# Sequence changes in a minibinder designed against METTL23

The binder covered a surface of the histone-arginine methyltransferase METTL23 (Boreoeutheria) formed by helices and their adjoining loops. It combined exposed aromatic and aliphatic side chains with a cluster of acidic ones.

Target sequence: MYVWPCAVVLAQYLWFHRRSLPGKAILEIGAGVSLPGILAAKCGAEVILSDSSELPHCLEVCRQSCQMNNLPHLQVVGLTWGHISWDLLALPPQDIILASDVFFEPEDFEDILATIYFLMHKNPKVQLWSTYQVRSADWSLEALLYKWDMKCVHIPLESFDADKEDIAESTLPGRHTVEMLVISFAKDSL

Starting binder, 65 residues: MITLKEYEYKSKKYPNPVTIKFAEDDDIRYLVLYSGDTVLFVKMDKDGKVLRMLETPAEDADELL

This is the structural model for those sequences.
Amino acid sequence: MYVWPCAVVLAQYLWFHRRSLPGKAILEIGAGVSLPGILAAKCGAEVILSDSSELPHCLEVCRQSCQMNNLPHLQVVGLTWGHISWDLLALPPQDIILASDVFFEPEDFEDILATIYFLMHKNPKVQLWSTYQVRSADWSLEALLYKWDMKCVHIPLESFDADKEDIAESTLPGRHTVEMLVISFAKDSL
Amino acid sequence: MITLKEYEYKSKKYPNPVTIKFAEDDDIRYLVLYSGDTVLFVKMDKDGKVLRMLETPAEDADELL
Repeated sequence: MYVWPCAVVLAQYLWFHRRSLPGKAILEIGAGVSLPGILAAKCGAEVILSDSSELPHCLEVCRQSCQMNNLPHLQVVGLTWGHISWDLLALPPQDIILASDVFFEPEDFEDILATIYFLMHKNPKVQLWSTYQVRSADWSLEALLYKWDMKCVHIPLESFDADKEDIAESTLPGRHTVEMLVISFAKDSL
Repeated sequence: MITLKEYEYKSKKYPNPVTIKFAEDDDIRYLVLYSGDTVLFVKMDKDGKVLRMLETPAEDADELL
């Protein structure tokens, strides 16, 4: 369960902004158990869940999570990062992209950003809401974001009440090393 | 034809470096991915609706524009 702190923090951010979610088109990438996407859907967003098309059991976990949460109609799509597939191309424009702990392995970063860049072409106002677990000082995601015409805002966890220990019954291990980012397109023209 | 982006990177999904190119001509948008001898070509309208998609050898890609 300690692999979930990024997903819980992202869910807390969604909950904090829940009044803005009804009617929003939201895509979750690397969804896994899909806690953020399922919460967003329960808050009234139009959610599509995705994980790698190369990992069918991960896609099945997404579908099972939807069923267990009484959302059997939620669309689950296989999207492999860096692959420009028909399923990616057919997606409607998104308002928000959710990504919990997808920036883990540096060799994946530019594949992820290529996928995001395409979605930004469909809607230049789309925001990527991303949490990640700090693991290494050797990489600067911000330098890669600049190369991909993207900008980043770091969101302090206290600004959406995610720094509190206080679900008194449980404490998420590793929360203090989780960062919340809002990533957006830095250029106005395409 | 205006090139909006052209960028080369290493991808885990392709054995060769990938060049991704986004371009625009009037209300038509193009996404072109080059890796080795192969090109993925995508033509879209101004709203991002796919008008054409195909994978073709690199020497044929210019004929699609």

The target's nonpolar residues there included I84, W86, L89, Y117, F118 and W148, and its acidic cluster comprised E107, D108, E110 and D111. The binder faced them with five strands and their connecting loops. All structures and outcomes below were computed, with each verdict drawn from a predicted interface and none from an experiment.

Each mutant was made from, and compared with, the best design up to that point, called the parent sequence. All changes are in the binder.

## 1. K12->E + L31->F + L40->F + V50->L

Binder loop residue K12 formed a salt bridge with target D108. L31 (strand 3) rested on target I84 and F118, L40 (strand 4) on I84, and loop residue V50 on W86 and L89.

The modelled interface deteriorated sharply, and the changes were discarded. No reliable placement of the binder emerged. Glutamate may have been repelled by the acidic cluster, or the larger nonpolar side chains may have crowded the interface.

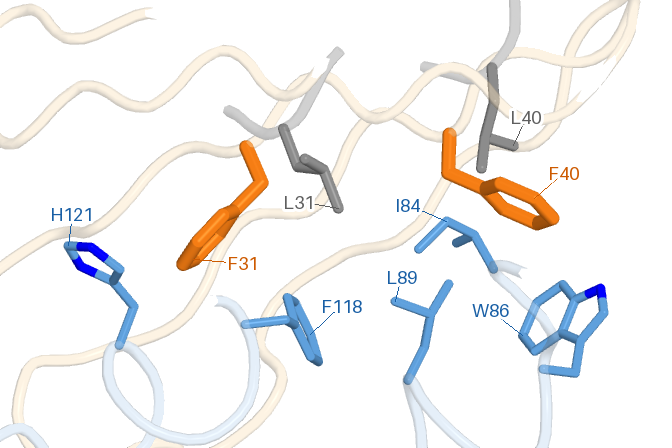
Binder changes L31->F + L40->F near target I84, W86, L89 and F118, with old side chains gray, new ones orange and target residues blue. Here and below, any dashes link polar atoms that lie close in one sampled model; the text goes by what most predictions agree on, which may be fewer bonds.

## 2. Y7->F + K13->S + Y14->F + L33->Q

Binder Y7 (strand 1) hydrogen-bonded to target E110 and lay against K147 and W148. In the following loop, K13 paired with target E54 and touched T80, while Y14 grazed G82, H83 and I84. L33 (strand 3) only brushed target I84.

The modelled interface improved, and this mutant became the parent sequence. Binder F7 settled against target Y117 and W148, a setting suited to a ring without a hydroxyl. S13 hydrogen-bonded to target H83, F14 leaned on that histidine, and Q33 bonded to the G82 backbone. Elsewhere, a hydrogen bond to target K147 from binder K5 gave way to one from the binder's E8 backbone. Better nonpolar packing and polar pairing with the target loop may both have helped, but no single change could be credited.

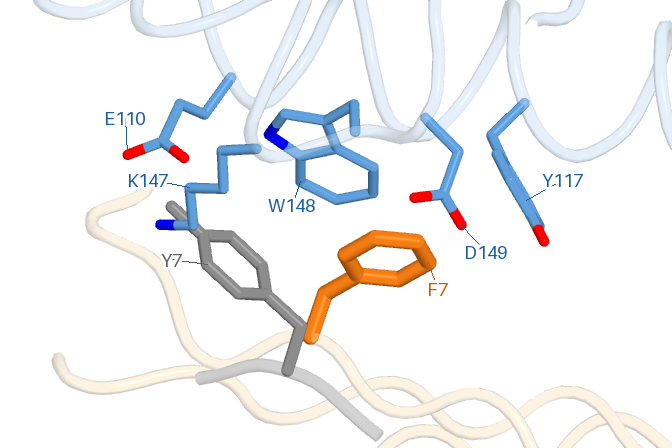
Binder change Y7->F near target E110, Y117, K147 and W148.

## 3. K5->R + V39->A

Binder K5 (strand 1) touched target D149 and formed a salt bridge with it. V39 (strand 4) had no persistent target contact.

This pair was computed to be favorable and was carried forward. Binder R5 kept the salt bridge and restored the hydrogen bond to the target's K147 backbone, plausibly because a guanidinium group can serve several acceptors at once. A39 stayed off the target, although an indirect contribution remained possible. Binder S13 now bonded to the backbone of target W81, while F14 drew away from H83.

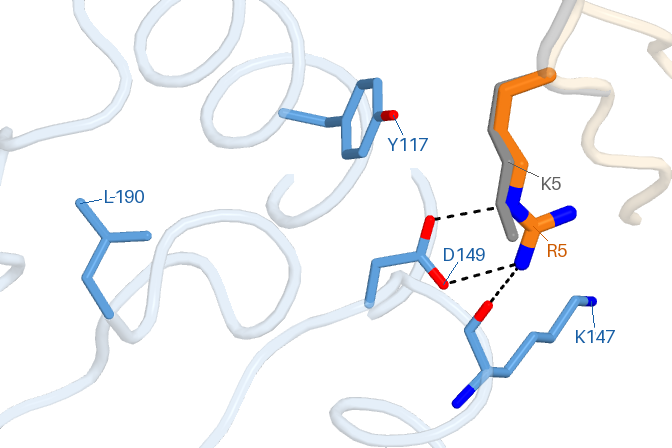
Binder change K5->R near target Y117, K147 and D149.

## 4. I2->L + D26->E

Neither binder I2 (strand 1) nor D26 (a loop) made lasting contact with the target.

The modelled interface was essentially unchanged, so the parent sequence stayed. The new residues also lay clear of the target, and such conservative changes probably had little to act on.

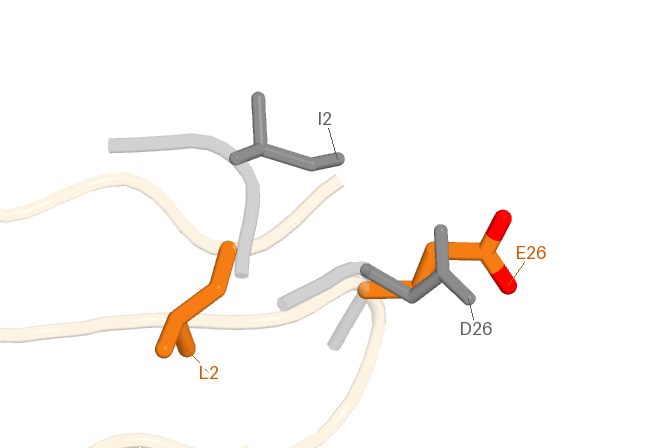
Binder changes I2->L + D26->E, with no target residue near enough to draw.

## 5. F7->W + E24->T + Q33->R + L40->A

Binder F7 lay on target Y117 and W148, Q33 bonded to the G82 backbone, and L40 touched I84. E24 (strand 2) had no regular partner.

The combination was computed to be strongly unfavorable and was dropped. Binder W7 added a bond to the target's K147 backbone, R33 and A40 touched I84, and T24 remained free. However, the bond to target G82 disappeared, as did those from the binder's K12 backbone to D111 and from S13 to W81. Binder F22 also left target F118. The larger side chains may have unseated neighboring contacts.

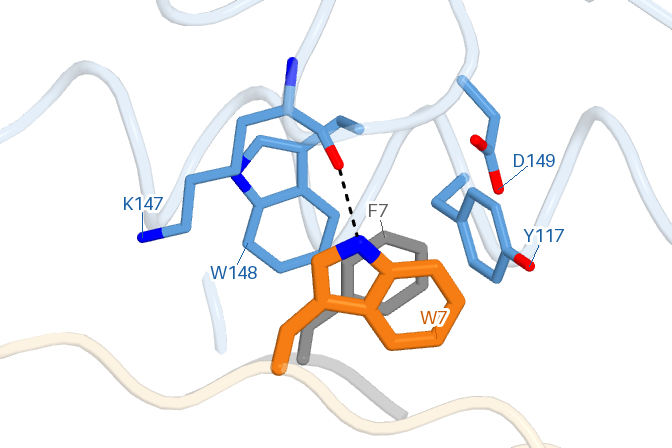
Binder change F7->W near target Y117, K147 and W148.

## 6. I20->S + F22->L + E24->K + V42->L

On strand 2, binder I20 contacted target I84 and W148, F22 contacted Y117, F118 and H121, and E24 had no steady partner. V42 (strand 4) rested on target L89.

A large deterioration of the modelled interface followed, and the parent sequence was kept. The binder could not be positioned with confidence. Serine and leucine on strand 2 would cover less of the target's nonpolar surface, a plausible but unisolated cause.

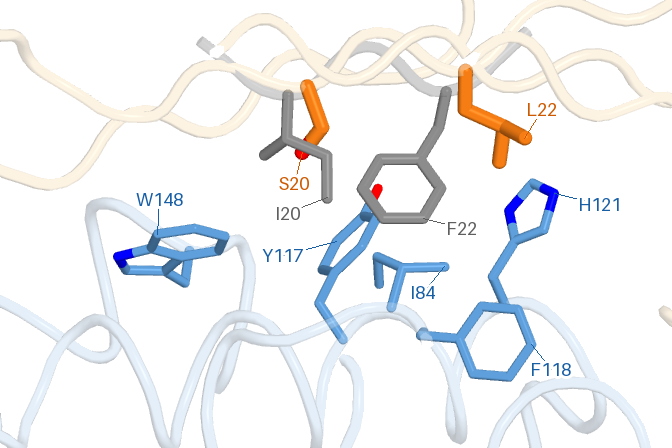
Binder changes I20->S + F22->L near target I84, Y117, F118, H121 and W148.

## 7. Y9->M + F14->R

Binder Y9 (strand 1) lay against target E110 and W148, whereas F14 just reached G82.

These changes were computed to be highly unfavorable and were not retained. The binder adopted another pose, with M9 on target L89 and A90 and R14 on P93. Loss of the flat ring beside target W148 may have removed an anchor, though the new charge could also have mattered.

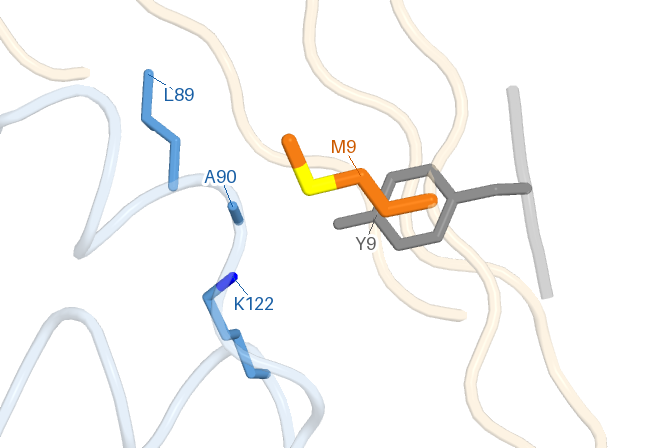
Binder change Y9->M with target L89, A90 and K122.

## 8. S11->N + M44->Y

Binder loop residue S11 hydrogen-bonded to target D111, and M44 (strand 4) touched F118.

The modelled interface deteriorated markedly, leaving the parent sequence in place. Both new residues kept the old partners, and Y44 added a hydrogen bond to target H121. Yet the binder's K12 backbone lost target D111, and S13 lost W81. Asparagine may have been too large for this loop, or tyrosine may have altered the binder's seating.

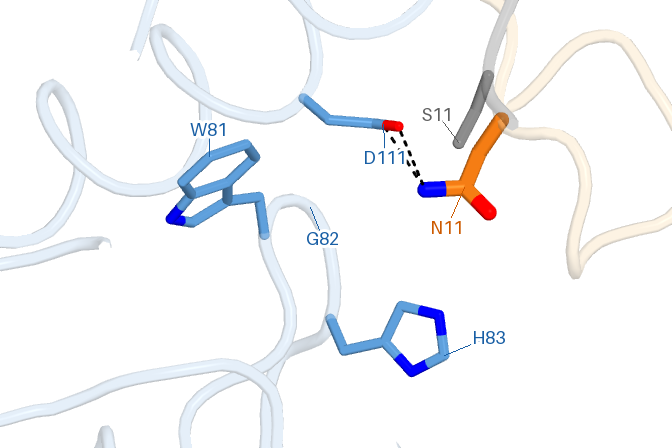
Binder change S11->N near target W81, G82, H83 and D111.

## 9. F22->R + G48->M

Binder F22 sat against target Y117, F118 and H121. Loop residue G48 skimmed target L89 and K122.

Computed to be very unfavorable, the mutant was set aside. The pose shifted, neither new residue held a target contact, and binder R29 stopped resting on target H121. A charged side chain probably suited the aromatic patch poorly, and replacing glycine may have strained the loop.

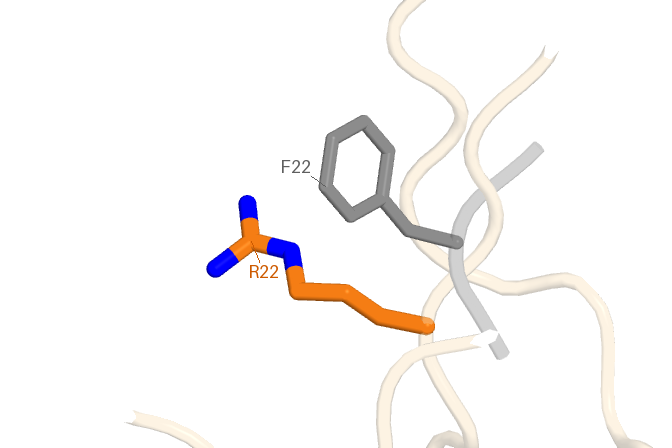
Binder change F22->R, with no target residue within drawing range.

## 10. F7->I + Y9->H + E24->Q + M53->I

Binder F7 contacted target Y117 and W148, Y9 contacted E110 and W148, and M53 (strand 5) contacted W86 and L89. E24 had no steady contact.

The modelled interface held about level, and the parent sequence was retained. Binder I7, H9 and I53 preserved their predecessors' partners, while Q24 grazed target L190. Binder I20 gained target A114, but F22 slipped off Y117 and F118. Keeping nonpolar side chains at 7 and 53 and a ring at 9 apparently sufficed, although gains and losses may have cancelled.

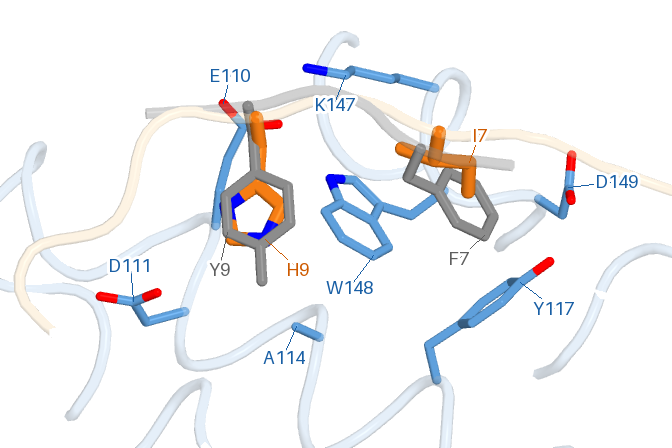
Binder changes F7->I + Y9->H near target E110, Y117, K147 and W148.

## 11. S11->T + K12->L + F14->I + F22->A

Binder S11 and the K12 backbone bonded to target D111, and the K12 side chain paired with D108. F14 brushed target G82, and F22 covered Y117, F118 and H121.

The result was a severe deterioration of the modelled interface, and nothing was carried forward. The binder moved to a different pose in which none of the new residues held a contact. Removing the loop's positive charge together with the strand 2 ring probably weakened separate parts of the interface at once.

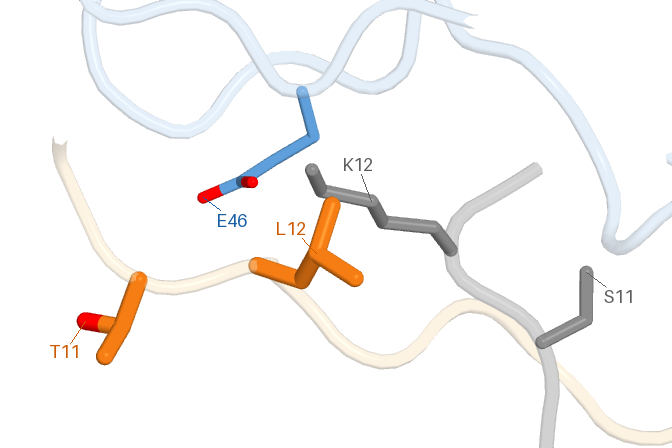
Binder changes S11->T + K12->L with target E46.

## 12. F22->M + R29->Q

Binder F22 touched target Y117, F118 and H121. R29 (strand 3) lay along target H121 and bonded to its backbone.

The pair was computed to be unfavorable and was not adopted. Binder M22 kept target Y117 and H121 but not F118, and Q29 hydrogen-bonded to H121 without lying along it. Binder I20 also lost target W148. Methionine and glutamine may have covered this aromatic region less fully than the residues they replaced.

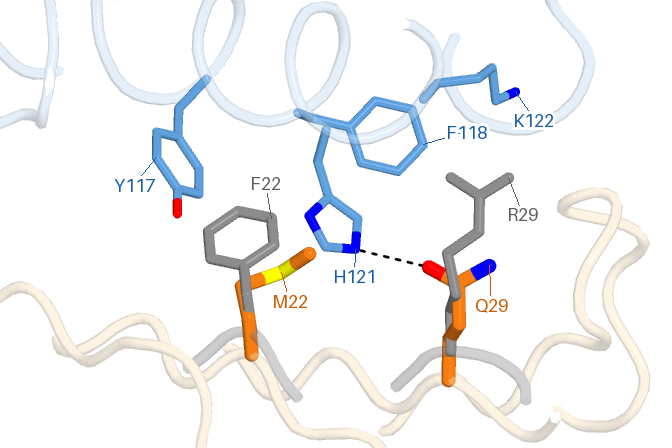
Binder changes F22->M + R29->Q near target Y117, F118, H121 and K122.

## 13. F7->W + S11->K + R29->L + L31->W

Binder F7 rested on target Y117 and W148, and L31 on I84 and F118. S11 bonded to target D111, and R29 to the H121 backbone.

The modelled interface deteriorated greatly, so the parent sequence stood. No dependable pose was obtained. The tryptophans and lysine may have overfilled their sites, and leucine could not supply arginine's side-chain hydrogen bond.

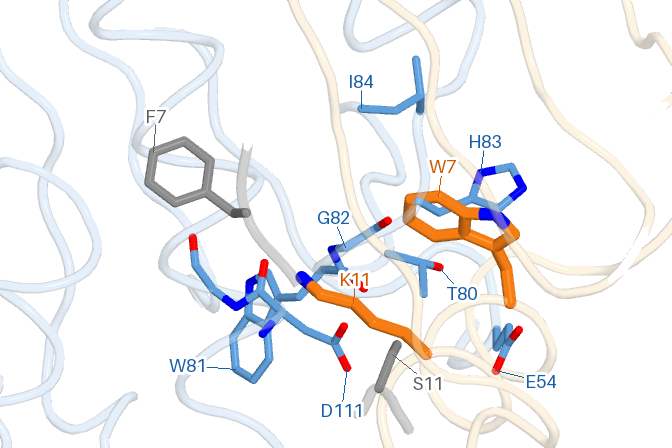
Binder changes F7->W + S11->K with target residues including W81, H83, I84 and D111.

## 14. E8->M + Y9->E

On strand 1, the backbone of binder E8 bonded to target K147, and Y9 lay on E110 and W148.

Computed to be strongly unfavorable, these changes were discarded. The binder settled elsewhere, with neither residue in steady contact. Because E8 had acted through its backbone, Y9->E was the likelier cause: it removed a ring and would place a negative charge beside target E110.

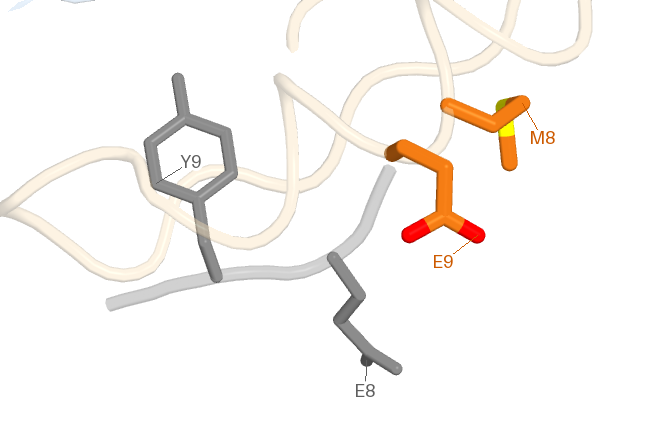
Binder changes E8->M + Y9->E, with no target residue close enough to show.

## 15. K12->L + E24->F

Binder K12 formed a salt bridge with target D108 and a backbone bond to D111. E24 had no persistent partner.

The modelled interface deteriorated, and the parent sequence was again kept. Binder L12 leaned on target E107 but made neither polar interaction, and new contacts from S13 to target H83 did not compensate. Since F24 stayed off the target, losing lysine beside the acidic cluster was the more probable explanation.

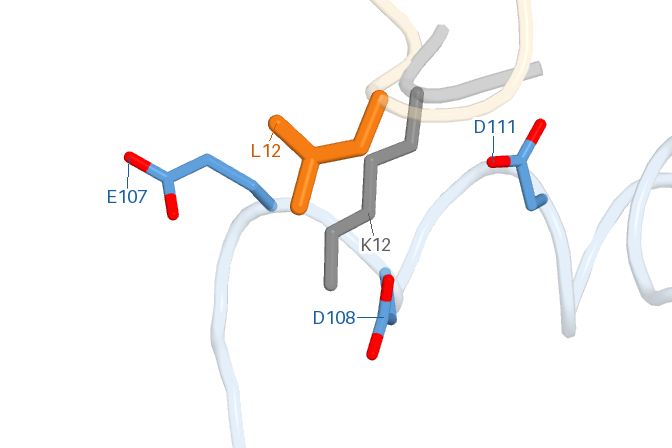
Binder change K12->L near target E107, D108 and D111.

## 16. R5->K + F7->Y + F14->Y + A39->V

These changes restored starting residues. Binder R5 engaged target D149 and the K147 backbone, F7 lay on Y117 and W148, F14 grazed G82, and A39 had no steady contact.

The reversion was computed to be highly unfavorable and was not kept. Binder K5 retained arginine's partners, Y7 traded target Y117 for E110, Y14 touched H83, and V39 remained free. The binder's E8 backbone lost target K147, and R29 no longer rested on H121. These modest differences did not fully explain so large a decline.

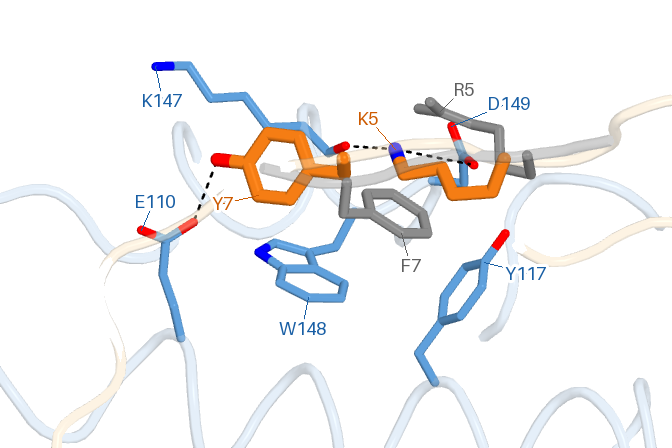
Binder changes R5->K + F7->Y near target E110, Y117, K147, W148 and D149.

## The resulting design and what the target favors

The best design was mutant 3, carrying K5->R + Y7->F + K13->S + Y14->F + L33->Q + V39->A. Its interface was confidently predicted and much improved over the starting model.

Final binder: MITLREFEYKSKSFPNPVTIKFAEDDDIRYLVQYSGDTALFVKMDKDGKVLRMLETPAEDADELL

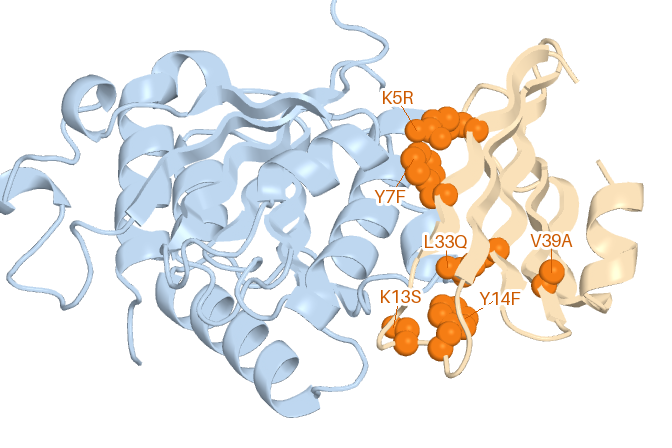
The final complex, with the target pale blue, the binder pale orange and side chains differing from the start as orange spheres.

The predictions favored nonpolar coverage of the target's aromatic residues: phenylalanine or isoleucine at binder position 7 against Y117 and W148, and a tyrosine or histidine ring at 9 beside W148. Every mutant replacing binder F22, which faced target Y117, F118 and H121, fared worse, although always alongside other changes. Medium-sized nonpolar residues at binder positions 20, 31, 40, 42, 44, 50 and 53 covered target I84, W86, L89, F118 and W148.

Around this core, the models favored positive charge at binder positions 5 and 12, facing target D149 and D108, and a small serine at 11 for D111. Binder S13, R29 and Q33 supplied hydrogen bonds to the target backbone at W81, H121 and G82.

With the caution that all changes were tested in groups, the predictions argued against acidic binder residues at 9 or 12, tryptophan at 7, and larger side chains at 11 or 31. They also disfavored disturbing the binder loop at 11–13, whose lost hydrogen bonds were not offset by new contacts elsewhere.